A proline in the target's C-terminal loop sat at a crowded corner of the site, where the framework and CDR3 of the starting nanobody met around it. The target was a cyclic nucleotide-binding domain-containing protein from Pseudazoarcus pumilus, possibly just one domain of it.

Target sequence: MLQPLIEFLCTHSPYSSVPPTQIAFLAKRLQSRYYARGQPVAADGGLCIVRRGRIALSASDATTLEAGATLLGPCQGIAATDTLCLELDADGFDALGRQAPDLARALADAGLPRSRPQQPD

Starting nanobody: QVQLVESGGGLVQPGGSLRLSCAASGFTSNYGIMGWFRQDPGKEREFVAALTWRGVPLAYADSVKGRFTISRDNAKNTLYLQMNNPKPEDTAVYYCARSSVLFGGNLKRGADYWGQGTQVTVSS

In silico complex, binder last:
């Protein structure tokens, strides 16, 4: 089942800009996890991707993690619908810089703020 | 309330060292990526280094690998950039930045935060 997961990743930013071999590394280490609507979610690895469904996050940011979205951080909340997550554990996440350096850079680029500080003219 | 404050910039000789600090306050969660950017006047912002809430380095710019180290002190909620063997091309204003990182799908991105910047000058 690895190929459909790789194809899913390769059609979504930021993964679509990453060499396929490094996407394969990620795909091999992702674990699928199903959550029924109303079920608590507590994934404390480094990366969570919502493949289907929606999670209402518990953090004070009051954010909903929706299908196609990636969270770099702990995913804690309640499944707002029936939800399928792809989860990378801490060991897999910690290995990204060494095993998948272009993926790690793409995640860093996607995750940091886009706006530049204003400069006086 | 939410605030990032850089310090530790200044003048340094090539081959020396300098440590930048970024004190973070007012955040209610440990989500997201923190990192360092730098910028010369009139040029695009350049990524330097990033780590996650776990404190593990996520990436470095090729131009600084082996010379700079990003780290975090969880107890002090402070981000560091250790700059070893700086070169004149490292001269820039260095900015600390943080985002709560949700991307992809139809997601509203969380708020982005920047510090005021700290000047680093590497003498020739």
């Amino acid at each position: 089942m690895l190929q459909p997961l790789i194809e899913f990743l390769c059609t979504h930013s930021p993964y679509s800009s990453v060499p396929p071999t490094q996407i394969a590394f990620l795909a091999k280490r992702l674990q699928s996890r199903y959550y029924a609507r109303g079920q608590p979610v507590a994934a404390d690895g480094g990366l969570c991707i919502v493949r289907r469904g929606r999670i209402a996050l518990s953090a004070s940011d009051a954010t909903t993690l929706e299908a196609g979205a990636t969270l770099l951080g702990p995913c804690q909340g309640i499944a707002a619908t029936d939800t399928l997550c792809l989860e990378l554990d801490a060991d897999g996440f910690d290995a990204l810089g060494r095993q998948a350096p272009d993926l790690a850079r793409a995640l860093a680029d996607a995750g940091l703020p886009r706006s530049r500080p204003q400069q006086p003219d | 309330q939410v605030q990032l404050v850089e310090s530790g910039g200044g003048l340094v000789q090539p081959g020396g060292s300098l440590r930048l600090s970024c004190a973070a306050s007012g955040f209610t969660s440990n989500y997201g990526i923190m990192g360092w950017f730098r910028q010369d006047p009139g040029k695009e912002r350049e990524f330097v280094a990033a780590l996650t809430w776990r404190g593990v380095p996520l990436a470095y710019a090729d131009s600084v690998k082996g010379r700079f180290t990003i780290s975090r002190d969880n107890a002090k909620n402070t981000l560091y950039l250790q700059m070893n063997n700086p070169k004149p091309e490292d001269t820039a204003v260095y900015y600390c930045a943080r985002s709560s990182v949700l991307f992809g799908g139809n997601l509203k991105r969380g708020a982005d935060y920047w510090g005021q910047g700290t000047q680093v000058t590497v003498s020739s």

Every structure and outcome here came from prediction, and no affinity was measured. Numbering is sequential along each chain, with no antibody scheme applied. The parent sequence means the best design at that point.

Step 1, Leu58→Ile/Tyr113→Asn, scored below the parent sequence. Leu58 in CDR2 had rested against the target's helical Ala104 and Ala108, while Tyr113 in CDR3 only grazed that proline, Pro113. The variant could not be placed reliably, so a poor fit for β-branched isoleucine was only a guess.

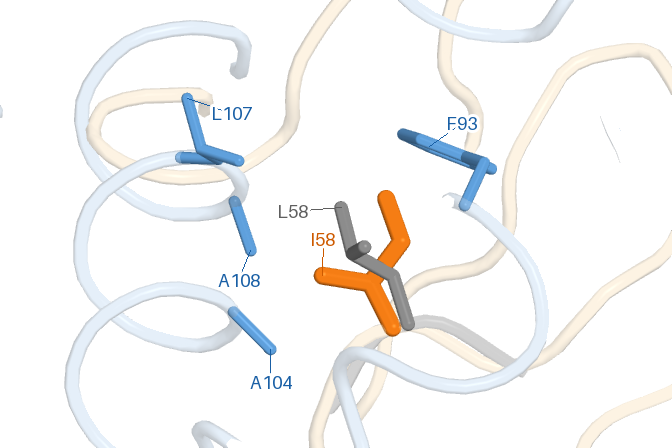
Leu58→Ile overlaid on the parent pose, with the old side chain gray, the new one orange, and target Phe93, Ala104 and Ala108 blue. Each close-up shows one of several predicted models, with close polar atoms joined by dashes; the text goes by what most predictions agree on, which may be fewer bonds.

Leu102→Pro/Asp112→Arg, in step 2, was expected to hurt. These CDR3 residues had touched target Leu57 and Leu71, and target Pro113, respectively. No dependable pose emerged, but proline restricts the backbone, and arginine may have been unwelcome near target Arg114.

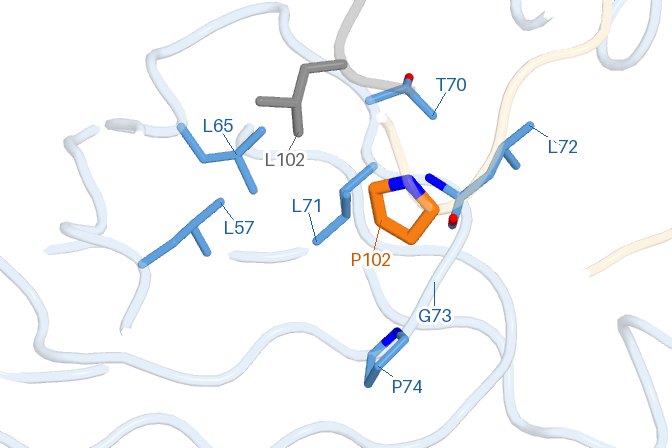
Leu102→Pro on the parent pose, near target Leu57, Leu71 and Leu72.

With Leu58→Val/Ala97→Ile/Ser99→Gly in step 3, the modelled interaction got weaker. In CDR3, Ala97 and Ser99 had both lain against target Pro113, and the serine hydrogen-bonded to the backbone of target Gly111. Crowding at 97, the lost hydroxyl or a shorter reach at 58 could each have mattered, but the new geometry was uncertain.

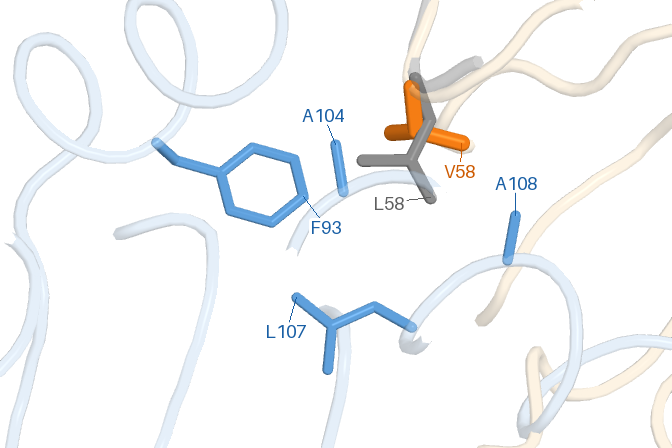
Leu58→Val on the parent pose, beside target Ala104 and Ala108.

Step 4 brought Ser99→Trp/Leu102→Tyr and scored below the parent sequence. Large rings replaced the serine beside target Gly111 and Pro113 and the leucine against target Leu57 and Leu71. They may not have fitted, though there was no trustworthy model to check.

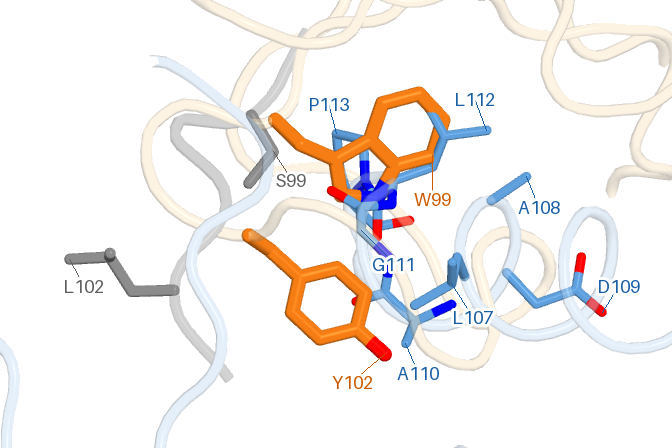
Ser99→Trp/Leu102→Tyr on the parent pose, with target Leu107 through Pro113.

Gly104→Phe/Gly105→Ser weakened the modelled interaction in step 5. Both CDR3 glycines had only brushed the target around Gly68 and Ala69, so lost contacts explained little, and the variant had no settled placement. Perhaps the loop needed glycine's freedom to turn.

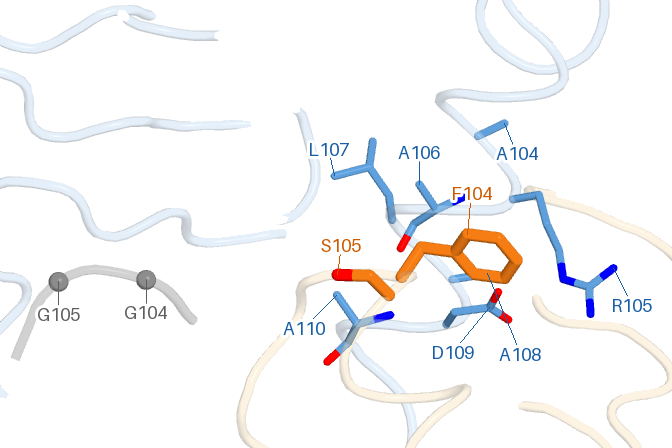
Gly104→Phe/Gly105→Ser on the parent pose, with target Ala104 through Ala110.

Step 6, Leu58→Phe/Gly110→Glu, scored far above the starting design and became the parent sequence. Phe58 kept leucine's contacts with target Ala104 and Ala108 and also reached target Phe93, Leu96 and Leu107. Nearby, binder Ile33 met target Phe93 and binder Thr52 gained a hydrogen bond to target Asp94, while binder Trp53 left target Gly73. CDR3 position 110 made no lasting contact before or after, so the ring filling a hydrophobic patch was the likelier cause, although it was not tested alone.

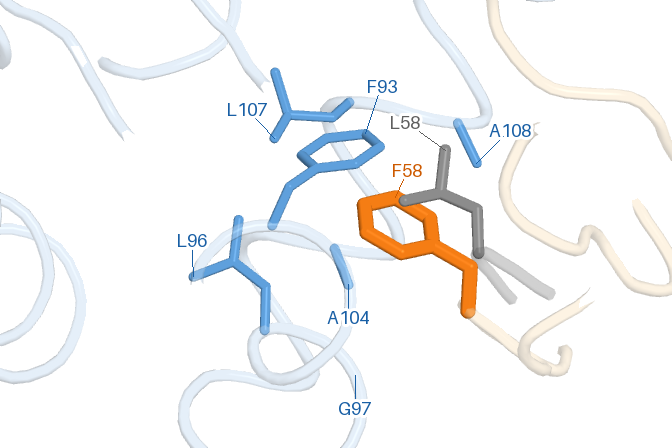
Leu58→Phe among target Phe93, Leu96, Ala104, Leu107 and Ala108.

Trp53→Phe/Tyr113→Phe, in step 7, scored about level with the parent sequence and was not kept. Trp53 in CDR2 had touched target Gly45 and Pro74 and hydrogen-bonded to the glycine's backbone, while binder Tyr113 was marginal. Neither phenylalanine held a steady contact, suggesting that these interactions contributed little.

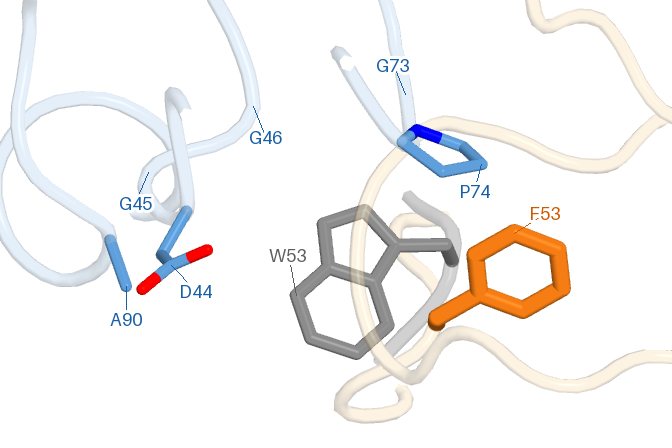
Trp53→Phe near target Gly45, Gly73 and Pro74.

In step 8, Asn30→Ser/Val101→Phe/Phe103→Tyr made the modelled interaction much weaker. Asn30 in CDR1 had been peripheral, but binder Val101 and Phe103 had paired backbone to backbone with Leu72 and Thr70 of a target strand. The Phe103 ring had occupied a pocket lined by target Pro14, Leu72, Leu107 and Ala110. A hydroxyl there, or extra bulk at 101, might have upset the pairing, but no reliable pose showed it.

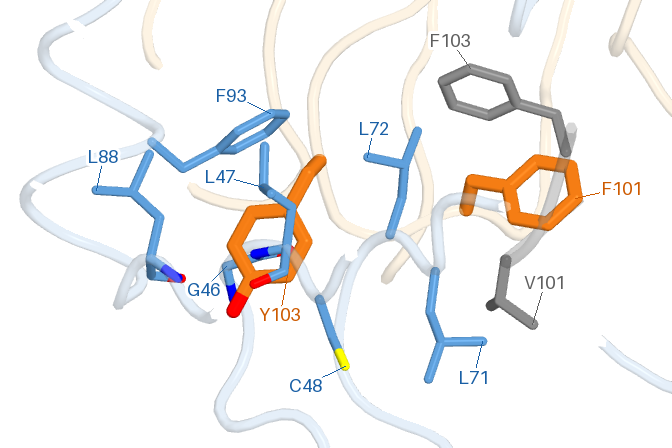
Val101→Phe/Phe103→Tyr on the parent pose, with target Leu71, Leu72 and Phe93.

Step 9, Ile33→Trp/Ser100→Leu/Phe103→Tyr, was expected to hurt badly. Ile33 in CDR1 had fitted against target Phe93, Ala108 and Leu112, where tryptophan may have been too large, and binder Ser100 had only skimmed target Gly111. With the complex unresolved and the tyrosine present again, no single mutation could be blamed.

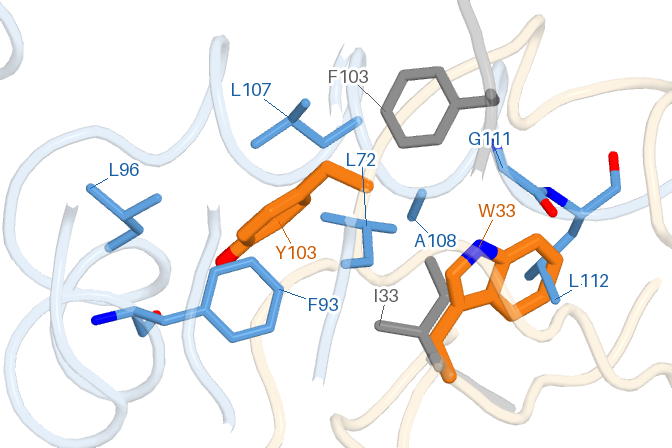
Ile33→Trp/Phe103→Tyr on the parent pose, with target Leu72, Phe93 and Leu112.

Gly35→Val/Ser99→Val/Phe103→Tyr strengthened the modelled interaction in step 10 and was carried forward. Val35 in CDR1 hardly reached target Leu112, much like the glycine, and binder Val99 settled against target Gly111. Binder Tyr103 lay outside the pocket, on target Thr63 and Leu65.

CDR3 appeared to have slipped by one residue: its Ser100 now paired with the backbone of target Leu72, its Val101 met target Leu71, and its Leu102 took over the pocket and the backbone bond to target Thr70. That shift could explain why tyrosine was tolerated here after appearing in two losing variants, though which mutation caused it was unclear.

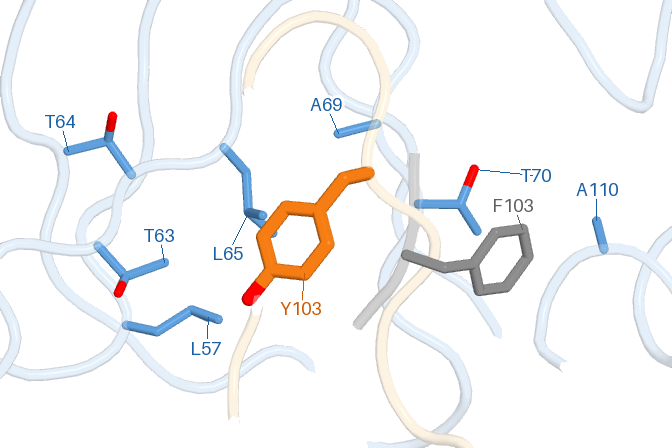
Phe103→Tyr with target Thr63, Leu65, Thr70 and Ala110.

Step 11, Trp53→Asn/Arg54→Lys, scored below the new parent sequence. Arg54 in CDR2 had formed salt bridges with target Asp91 and Asp94, and lysine kept only the one to Asp91. Binder Asn53 touched target Gly45 in place of Gly73 and Pro74. Since losing the tryptophan had been tolerated in step 7, the loss of arginine's broad guanidinium group seemed the likelier cost.

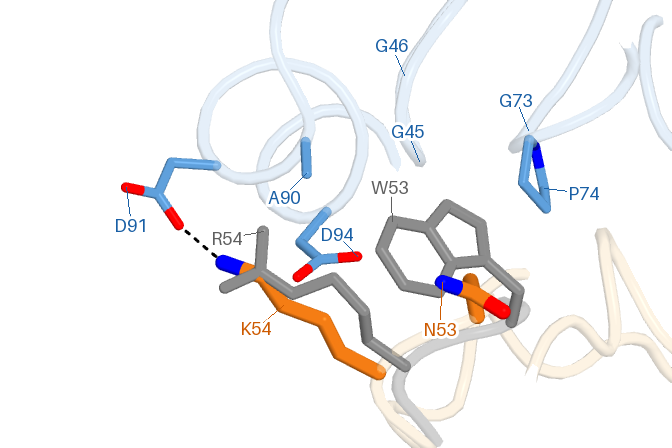
Trp53→Asn/Arg54→Lys near target Gly45, Pro74, Asp91 and Asp94.

The modelled interaction got far weaker with Thr52→Asn/Phe58→Leu/Val101→Ala in step 12. Binder Thr52 had hydrogen-bonded to target Asp94, Phe58 had covered the helical patch, and Val101 had lain on the target's Leu57, Leu65 and Leu71. Shrinking two hydrophobic side chains plausibly left both surfaces underfilled, although the variant's position was too uncertain to tell.

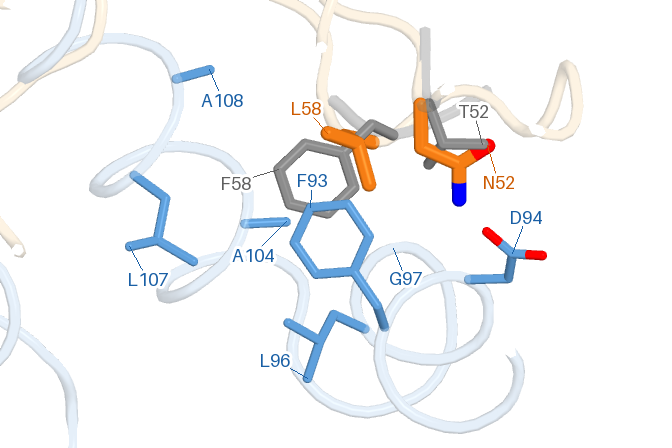
Thr52→Asn/Phe58→Leu on the parent pose, with target Phe93, Asp94 and Leu96.

Step 13, Gly32→Ala/Leu102→Gly/Asn106→Val, was expected to hurt. Binder Gly102 gave up leucine's pocket contacts and its backbone bond to target Thr70. Ala32 in CDR1 touched target Leu72, but the backbone bonds to that residue from binder positions 32 and 100 were gone. Binder position 106 stayed marginal. An emptied pocket and loosened strand pairing probably accounted for the drop.

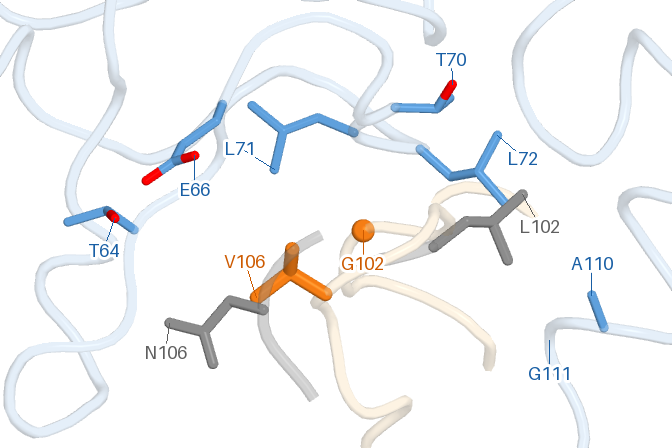
Leu102→Gly/Asn106→Val with target Thr64, Thr70, Leu71 and Leu72.

Val101→Phe/Leu107→Ser, in step 14, scored above the parent sequence and replaced it. Binder Phe101 kept valine's contacts with target Leu57, Leu65 and Leu71 and extended to target Thr63. Binder Ser107 hydrogen-bonded to the backbone of target Glu66, where the leucine had held no stable contact. Either could have helped. Phe101 had been part of a large loss in step 8, so the shifted loop may have given its ring room.

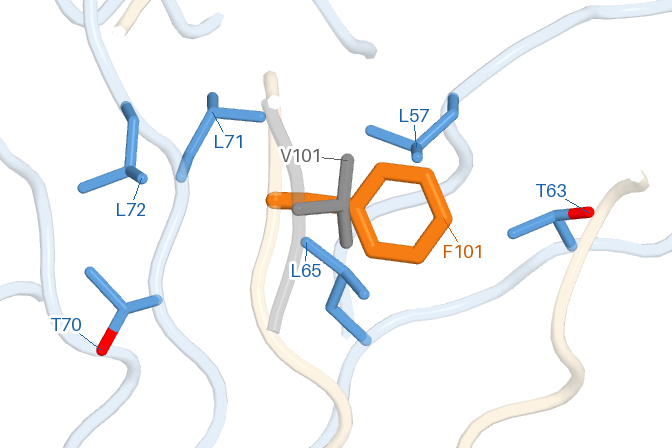
Val101→Phe among target Leu57, Thr63, Leu65 and Leu71.

Step 15, Phe58→His/Ala111→Ser, scored far below the parent sequence. Ala111 in CDR3 had scarcely touched target Pro117, whereas binder Phe58 had sat against target Phe93, Leu96, Ala104 and Leu107. No convincing pose was found, but a smaller, polar ring would probably suit that greasy surface poorly.

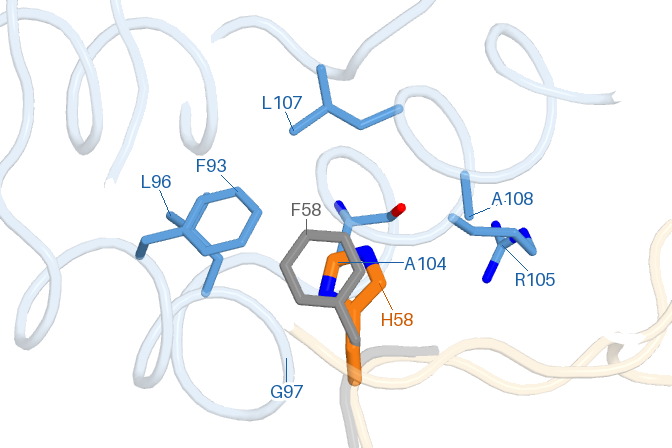
Phe58→His on the parent pose, among target Phe93, Leu96, Ala104 and Leu107.

The best design was therefore that of step 14, which scored far above the start and had a confidently predicted interface. It carried Gly35→Val/Leu58→Phe/Ser99→Val/Val101→Phe/Phe103→Tyr/Leu107→Ser/Gly110→Glu.

Final nanobody: QVQLVESGGGLVQPGGSLRLSCAASGFTSNYGIMVWFRQDPGKEREFVAALTWRGVPFAYADSVKGRFTISRDNAKNTLYLQMNNPKPEDTAVYYCARVSFLYGGNSKREADYWGQGTQVTVSS

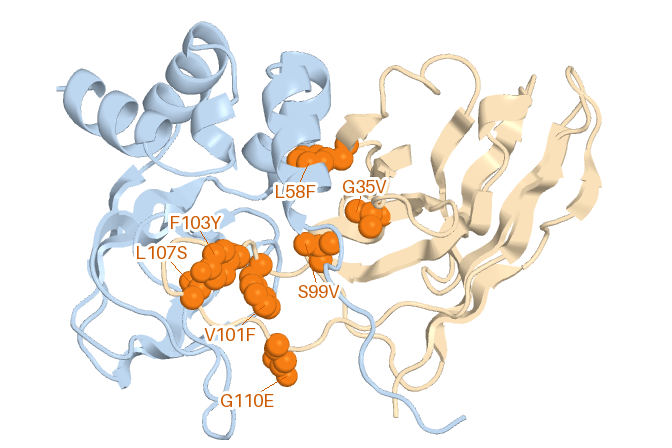
The final complex, with the target pale blue, the binder pale orange, and side chains that differ from the start as orange spheres.

Although mutations always came in groups, the predictions favored a recognizable binder. It had phenylalanine at 58 for the patch around target Phe93, with Thr52 and Arg54 serving the target's neighbouring aspartates. Its CDR3 paired with the backbone of target Thr70 and Leu72, put leucine at 102 into the adjacent pocket, laid phenylalanine at 101 across the target's leucine cluster, and offered a small polar side chain at 107. Its framework Phe37, Arg45, Phe47 and Trp114 enclosed target Leu112 and Pro113.

The predictions went against variants with smaller or polar residues at binder position 58, lysine at 54, trimmed side chains at 101 or 102, proline or tyrosine at 102, tryptophan at 33 or 99, or replacements for the glycines at 104 and 105. Within CDR3, the preferred side chain seemed to depend on how the loop lined up with the target strand.